Interviewer: How does a nanobody grip a site where greasy and aromatic side chains lie among charges and exposed backbone? That is the problem posed by this J517_1871 family lipoprotein from Shewanella algae.

The target is: MMKKVLLLLLVVFSYGCKSPLDDILDNKFSLIKPTTPEREYVGVWTGSSGPYLLTINVNSNGYGYYCSSWNERNYLGKIKYYNKSIFFQDGTSIKLSINNNSVIGTDNYSKKDIYFVHDNELIEASPYCSKHIK

The starting nanobody is: QVQLVESGGGLVQPGGSLRLSCAASGIKNFGQINGWYRQAPGKQRELVARSLTIEGHEYADSVKGRFTISRDNDKSTVYLQMNSLKPEDTAVYYCNIDLGSFLSDYRFKSWGQGTQVTVSS

A model of the two together, with the target as the first chain:
Amino acid sequence: MMKKVLLLLLVVFSYGCKSPLDDILDNKFSLIKPTTPEREYVGVWTGSSGPYLLTINVNSNGYGYYCSSWNERNYLGKIKYYNKSIFFQDGTSIKLSINNNSVIGTDNYSKKDIYFVHDNELIEASPYCSKHIK
Amino acid sequence: QVQLVESGGGLVQPGGSLRLSCAASGIKNFGQINGWYRQAPGKQRELVARSLTIEGHEYADSVKGRFTISRDNDKSTVYLQMNSLKPEDTAVYYCNIDLGSFLSDYRFKSWGQGTQVTVSS
């Protein structure tokens, strides 16, 4: 019984979940030193994050910007690329991966995937984001 | 747990100045939207000043040129400098934090307890 409980606790501890609130309240964005992204991640990407339409612009130096829109709720800010992750200025982050030459973001909190399309012309971006993203 | 504590209120004569402070605990790198609101007796709470996420500040028209919002991130403190005070500035002043993220549609608001400002001769 004790060994099974210990094993369960180890699994739960190893799988640990972060709240978005924890990363927002202890925002480490200023501490991140961007790295050079792999070529496949560079560019402008648009995808759905829950009800939000998210556009990110990933520069080759690892810096960039994001914009997301849902109705009248708009977020606009900076991003940093570090070790296959995008860190947002609000302290939250997603992980990036490649599937069939498509970029996929994984929400670190909900664990849901964001299926990005390449959008250098800002055609898929929301009207607000196509106008305001830098 | 996020906690906000206002201070610096008091009784002051018209034309005087006060500096309000809002000390936050449970938050680091204080860079989210935050602001000052006030509520006079019998009136609804109204925005006085707010700090925007990327740039700039927003002020109610009635306080532009007289009030200045600022912050000290090392002390997790937001300030409201109030100059040229008028009797109509008499109110309880509140600071707030309104935190949100598009990733999980997460939203969190927190308010302080308020500090009384009274402008009277």
């Amino acid at each position: 019984m004790m060994k099974k409980v210990l094993l369960l606790l180890l699994v739960v501890f190893s799988y640990g979940c972060k709240s978005p609130l924890d990363d927002i309240l202890d925002n480490k964005f200023s501490l991140i030193k961007p790295t050079t992204p792999e070529r496949e991640y560079v560019g402008v990407w648009t995808g759905s994050s829950g009800p939000y339409l998210l556009t990110i612009n990933v520069n080759s130096n690892g810096y960039g910007y994001y914009c997301s829109s849902w109705n009248e709720r708009n977020y606009l800010g900076k991003i940093k690329y570090y070790n296959k992750s995008i860190f947002f200025q609000d302290g939250t982050s997603i992980k990036l991966s490649i599937n069939n030459n498509s970029v996929i973001g994984t929400d670190n909190y909900s664990k849901k995937d964001i299926y990005f399309v390449h959008d250098n012309e800002l055609i898929e971006a929301s009207p607000y984001c196509s106008k305001h993203i830098k | 747990q996020v906690q906000l504590v206002e201070s610096g209120g008091g009784l002051v004569q018209p034309g005087g100045s006060l500096r309000l402070s809002c000390a936050a605990s449970g938050i680091k790198n204080f860079g989210q939207i935050n602001g000052w609101y006030r509520q006079a007796p019998g009136k609804q709470r109204e925005l006085v000043a707010r700090s925007l996420t990327i740039e700039g500040h927003e002020y109610a028209d009635s306080v532009k040129g007289r009030f200045t919002i600022s912050r000290d991130n090392d002390k997790s403190t937001v300030y409201l400098q109030m100059n040229s005070l008028k009797p109509e500035d008499t109110a309880v002043y509140y600071c707030n934090i309104d935190l949100g993220s598009f990733l999980s549609d997460y939203r969190f608001k927190s308010w302080g307890q308020g500090t009384q400002v009274t402008v009277s001769s």

Designer: It has to cover the nonpolar groups while leaving the polar ones partners. Nothing here is assayed; structures and effects on binding are all a model's predictions. Numbering is sequential along each chain, with no antibody scheme. Initially, CDR1 lies along target L25 to N27, CDR2 meets target L76 and G77, and CDR3 reaches the target's aromatic Y52, Y75 and F88.

Interviewer: What do F102M and L103F do in CDR3?

Designer: The modelled interface improves, and this mutant becomes the baseline. M102 keeps target Y52, L54 and Y75 but gives up Y66, S68 and F88. F103 keeps target F88, T92, I94 and Y109, trading S93 for D107. Binder S101 gains contacts with target I24 and Y75. A flexible methionine may make room for the neighbouring ring, though neither edit is isolated.

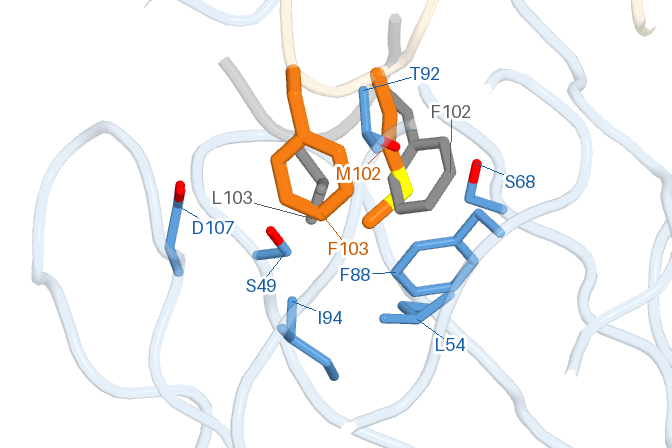
F102M and L103F, with old side chains gray, new ones orange and target residues, including L54, F88 and I94, blue. Each close-up shows one of several predicted models, with close polar atoms joined by dashes; the text follows the consensus of the predictions, so the two can differ.

Interviewer: And K28V in CDR1 with T53S in CDR2?

Designer: Predicted binding is weaker, so the baseline stays. Binder K28 makes backbone hydrogen bonds with target L25 and N27 and rests against D26; valine only grazes L25. S53 keeps the bond to target L76 but loses that to Q89. Either loss could matter.

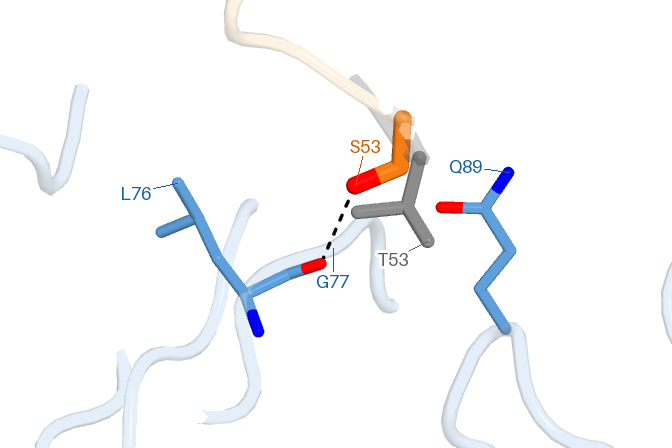
T53S beside target L76, G77 and Q89.

Interviewer: What about N29R and I33P in CDR1?

Designer: Predicted binding is stronger, and both carry forward. N29 bonds to the backbone of target N27, whereas R29 pairs backbones with L25 and N27 and lies against D26, N27 and L31. A long, positive side chain plausibly suits that aspartate's surroundings. Position 33 has no stable contact either way, but proline could shape the loop.

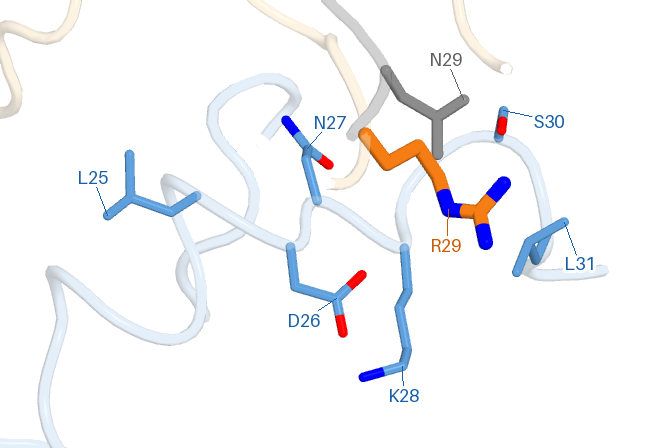
N29R beside target L25, D26, N27 and L31.

Interviewer: Suppose R29D comes with I54Q in CDR2.

Designer: The modelled interface deteriorates sharply. D29 bonds to target N27 and S30, but loses arginine's packing and brings negative charge near D26. Binder I54 covers target Y65, L76, G77 and K134, while glutamine merely brushes Q89. Repulsion and lost nonpolar contact are both plausible causes.

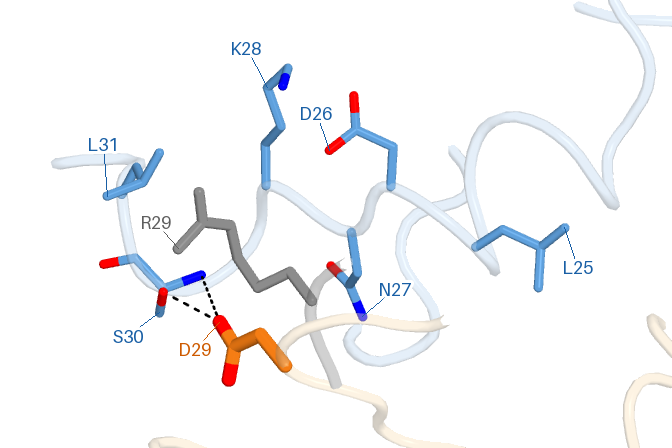
R29D beside target D26, N27 and S30.

Interviewer: How about G31I in CDR1 with F103S?

Designer: Predicted binding is far weaker. The mutant has no reliable pose, so its contacts are unknown. Serine removes the ring from the target's F88 and I94 patch, and isoleucine adds bulk where glycine skims target N27 and Q89.

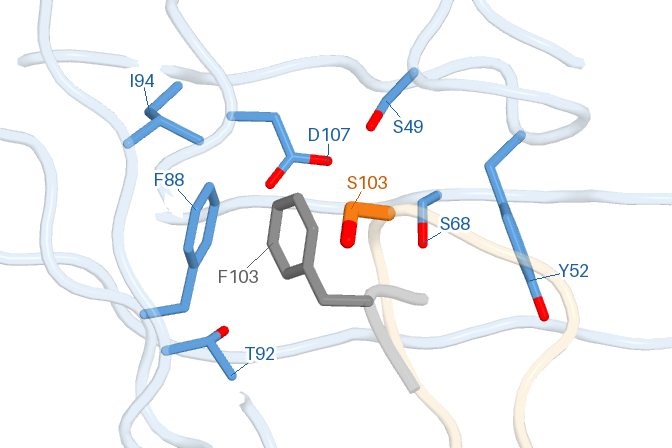
F103S laid onto the baseline pose, near target F88, T92 and I94.

Interviewer: What follows from I27L in CDR1 and S101G in CDR3?

Designer: A large deterioration of the modelled interface. L27 sits more fully against target L25, but G101 loses serine's hydrogen bond to target D90 and its packing against I24, retaining only the backbone bond to Y75. Binder M102 and R107 also lose target Y75. The hydroxyl may help position CDR3.

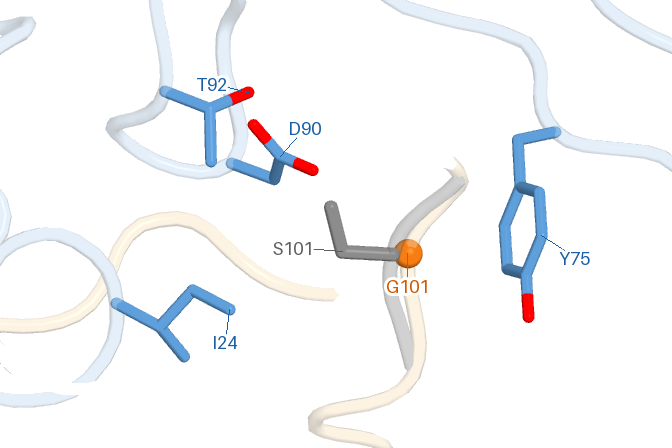
S101G among target I24, Y75 and D90.

Interviewer: And I27V with Q32G, both in CDR1?

Designer: The modelled interface improves, giving a new baseline. V27 settles against target L25, which isoleucine hardly reaches. G32 gives up glutamine's hydrogen bonds to the backbone of target I24 and D90, so contacts alone don't readily explain the gain. Glycine may relieve crowding.

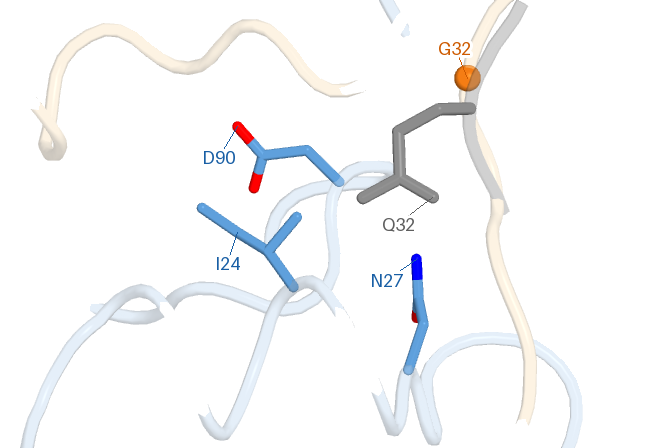
Q32G near target I24, N27 and D90.

Interviewer: What happens with L99Y and G100D in CDR3?

Designer: Predicted binding becomes much weaker. Y99 still meets target I24, and D100, replacing a glycine with little contact, gains a hydrogen bond to target Y52 and a salt bridge with R73. But the pose shifts: binder R29, I54 and S101 lose contacts with target L25, K134 and I24, respectively. The new bonds apparently cannot repay that.

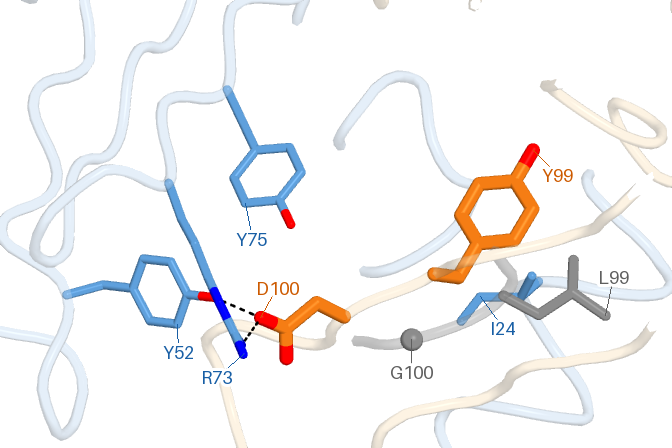
L99Y and G100D near target I24, Y52 and R73, with the old binder laid onto the new pose.

Interviewer: How do K28V and T53S fare on this baseline?

Designer: Here the modelled interface deteriorates severely. V28 loses target L25 and D26, and its neighbour R29 loses its backbone pairing. S53 touches target N27 instead of bonding to L76 and Q89. Both loops seem to lose their footing.

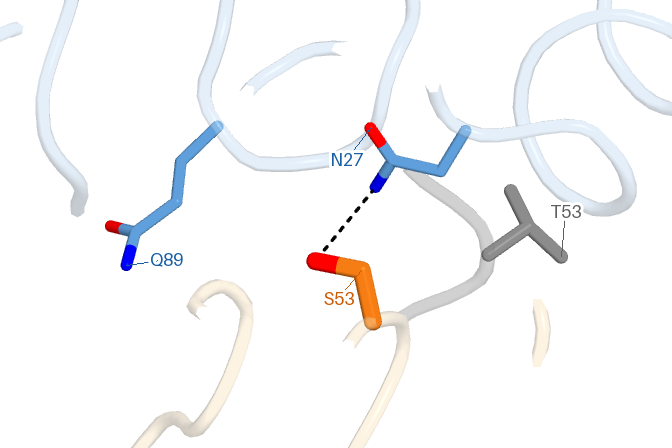
T53S with target N27 and Q89, the old binder laid onto the new pose.

Interviewer: What of K28G with F103W?

Designer: Predicted binding is far weaker, and no trustworthy pose emerges. Tryptophan may be too large for phenylalanine's place by target F88, or glycine may loosen the backbone that pairs with target L25.

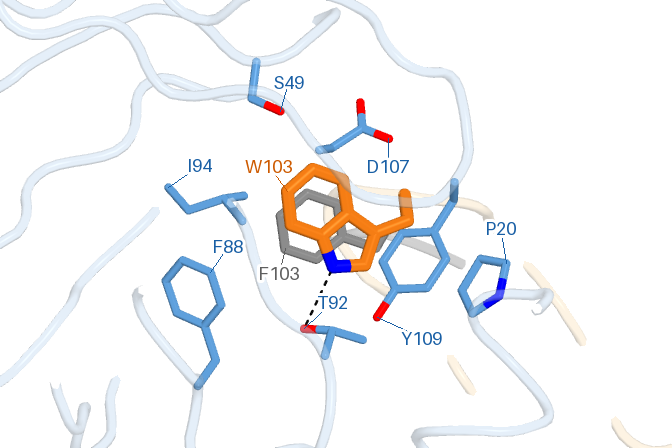
F103W among target F88, I94, D107 and Y109.

Interviewer: And K28V with G31H?

Designer: The modelled interface deteriorates greatly, although V28 keeps lysine's contacts this time. H31 presses against target N27, which glycine only skims. Binder L99 and S101 leave target I24, binder F30 moves onto it, and L99 meets target L21. Bulk at position 31 may be rearranging the loops.

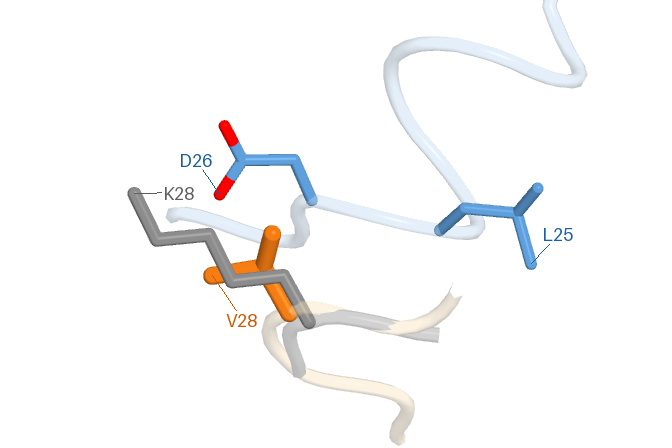
K28V beside target L25 and D26.

Interviewer: What if those positions take K28T and G31V?

Designer: Much weaker predicted binding results. T28 also preserves the contacts with target L25 and D26, while V31 leans on N27. The same exchange around target I24 appears, and binder V27 loses target L25. That casts suspicion on position 31 without isolating it.

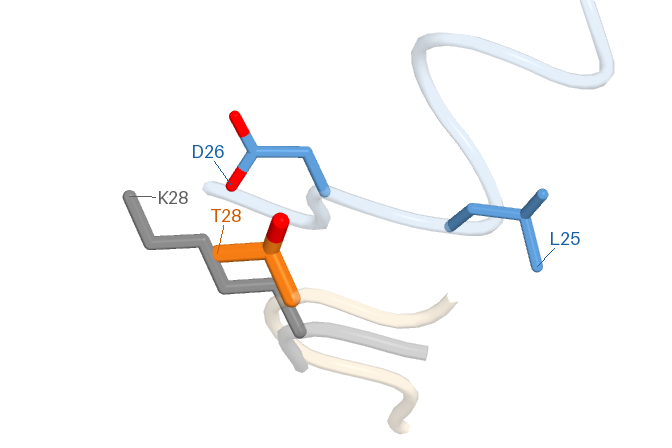
K28T beside target L25 and D26.

Interviewer: How does G31R do with S104H in CDR3?

Designer: The modelled interface deteriorates markedly. R31 meets target N27, and H104 extends serine's contact with target P20 to L21 and I24. Yet binder L99 and S101 lose I24, and S101 loses its bond to target D90. The added contacts seem to displace more useful ones.

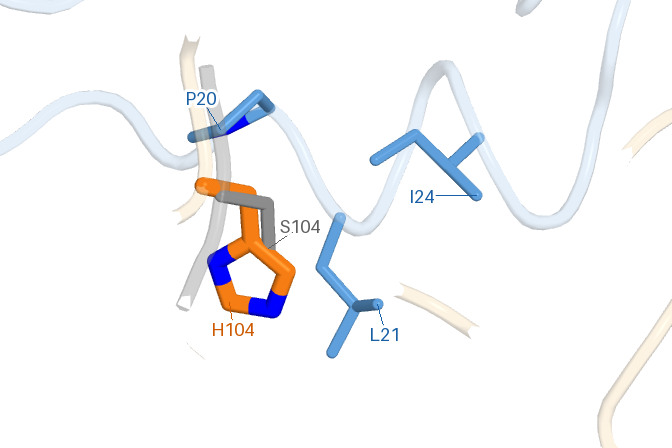
S104H beside target P20, L21 and I24.

Interviewer: And G31L with S104P?

Designer: This mutant's predicted binding is far weaker. L31 reaches target N27 and F29, while position 104 moves from target P20 to P51 and Y52. Binder S101 loses its bond to target Y75, and M102 leaves both Y52 and Y75, suggesting that CDR3 is reseated.

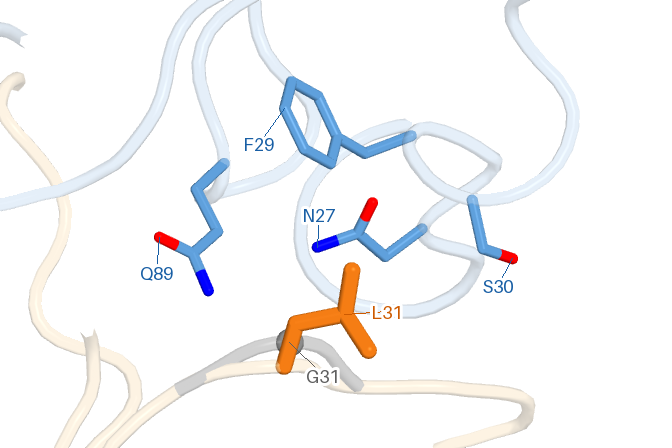
G31L near target N27, F29 and Q89.

Interviewer: What does G31V do alongside I54T?

Designer: The modelled interface deteriorates steeply. V31 again meets target N27, with the familiar exchange around I24. The smaller, more polar T54 keeps target G77 and gains K78 but loses Y65, L76 and K134. Binder T53 also loses its bond to target Q89.

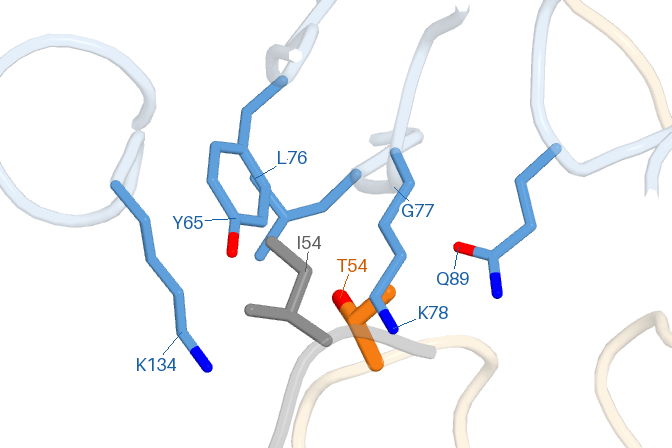
I54T among target Y65, L76, G77, K78 and K134.

Interviewer: And K28T with F103G?

Designer: Predicted binding is much weaker, with no dependable pose. Threonine can preserve lysine's contacts, as it does alongside G31V, so stripping the ring from the target's F88 patch is the likelier cause, though unproven.

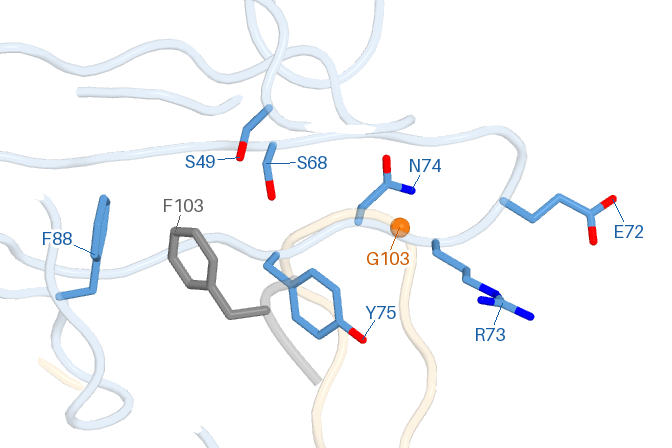
F103G laid onto the baseline pose, with target S49, S68, Y75 and F88.

Interviewer: Which design comes out best overall?

Designer: The one carrying I27V, N29R, Q32G, I33P, F102M and L103F, whose predicted binding is far stronger than at the start. Its confidently modelled interface includes salt bridges from binder R29 to target D26 and binder E55 to target K134.

Its sequence is: QVQLVESGGGLVQPGGSLRLSCAASGVKRFGGPNGWYRQAPGKQRELVARSLTIEGHEYADSVKGRFTISRDNDKSTVYLQMNSLKPEDTAVYYCNIDLGSMFSDYRFKSWGQGTQVTVSS

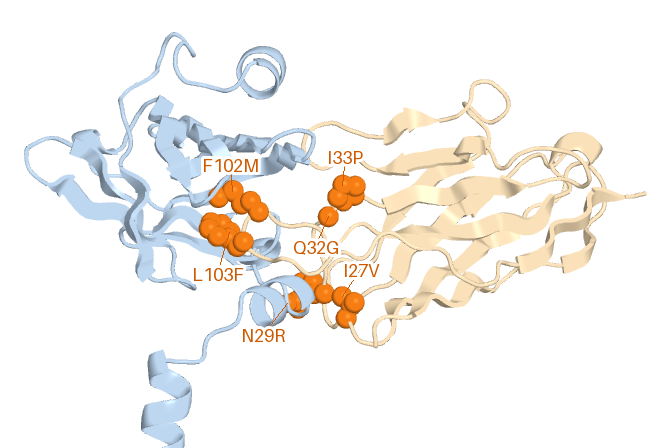
The final complex, target pale blue and binder pale orange, with side chains that differ from the start as orange spheres.

Interviewer: So what does this target want from a binder?

Designer: The edits come in pairs, so each preference is an inference. In CDR3, the predictions favor phenylalanine at 103 against target F88 and I94, flexible methionine at 102 by target Y52 and Y75, serine at 101 bonding to target D90, and leucine at 99 against target I24.

In CDR1, they favor compact valine at 27, lysine and arginine at 28 and 29 pairing backbones near the target's acidic D26, and glycine at 31. In CDR2, they favor threonine at 53 for hydrogen bonds and nonpolar isoleucine at 54 over target Y65 and L76.

They disfavor bulk at 31, acids at 29 or 100, polar replacements at 54, and either tiny residues or tryptophan at 103. Above all, they discourage new contacts that come at the cost of CDR3's seat on target I24 and Y75.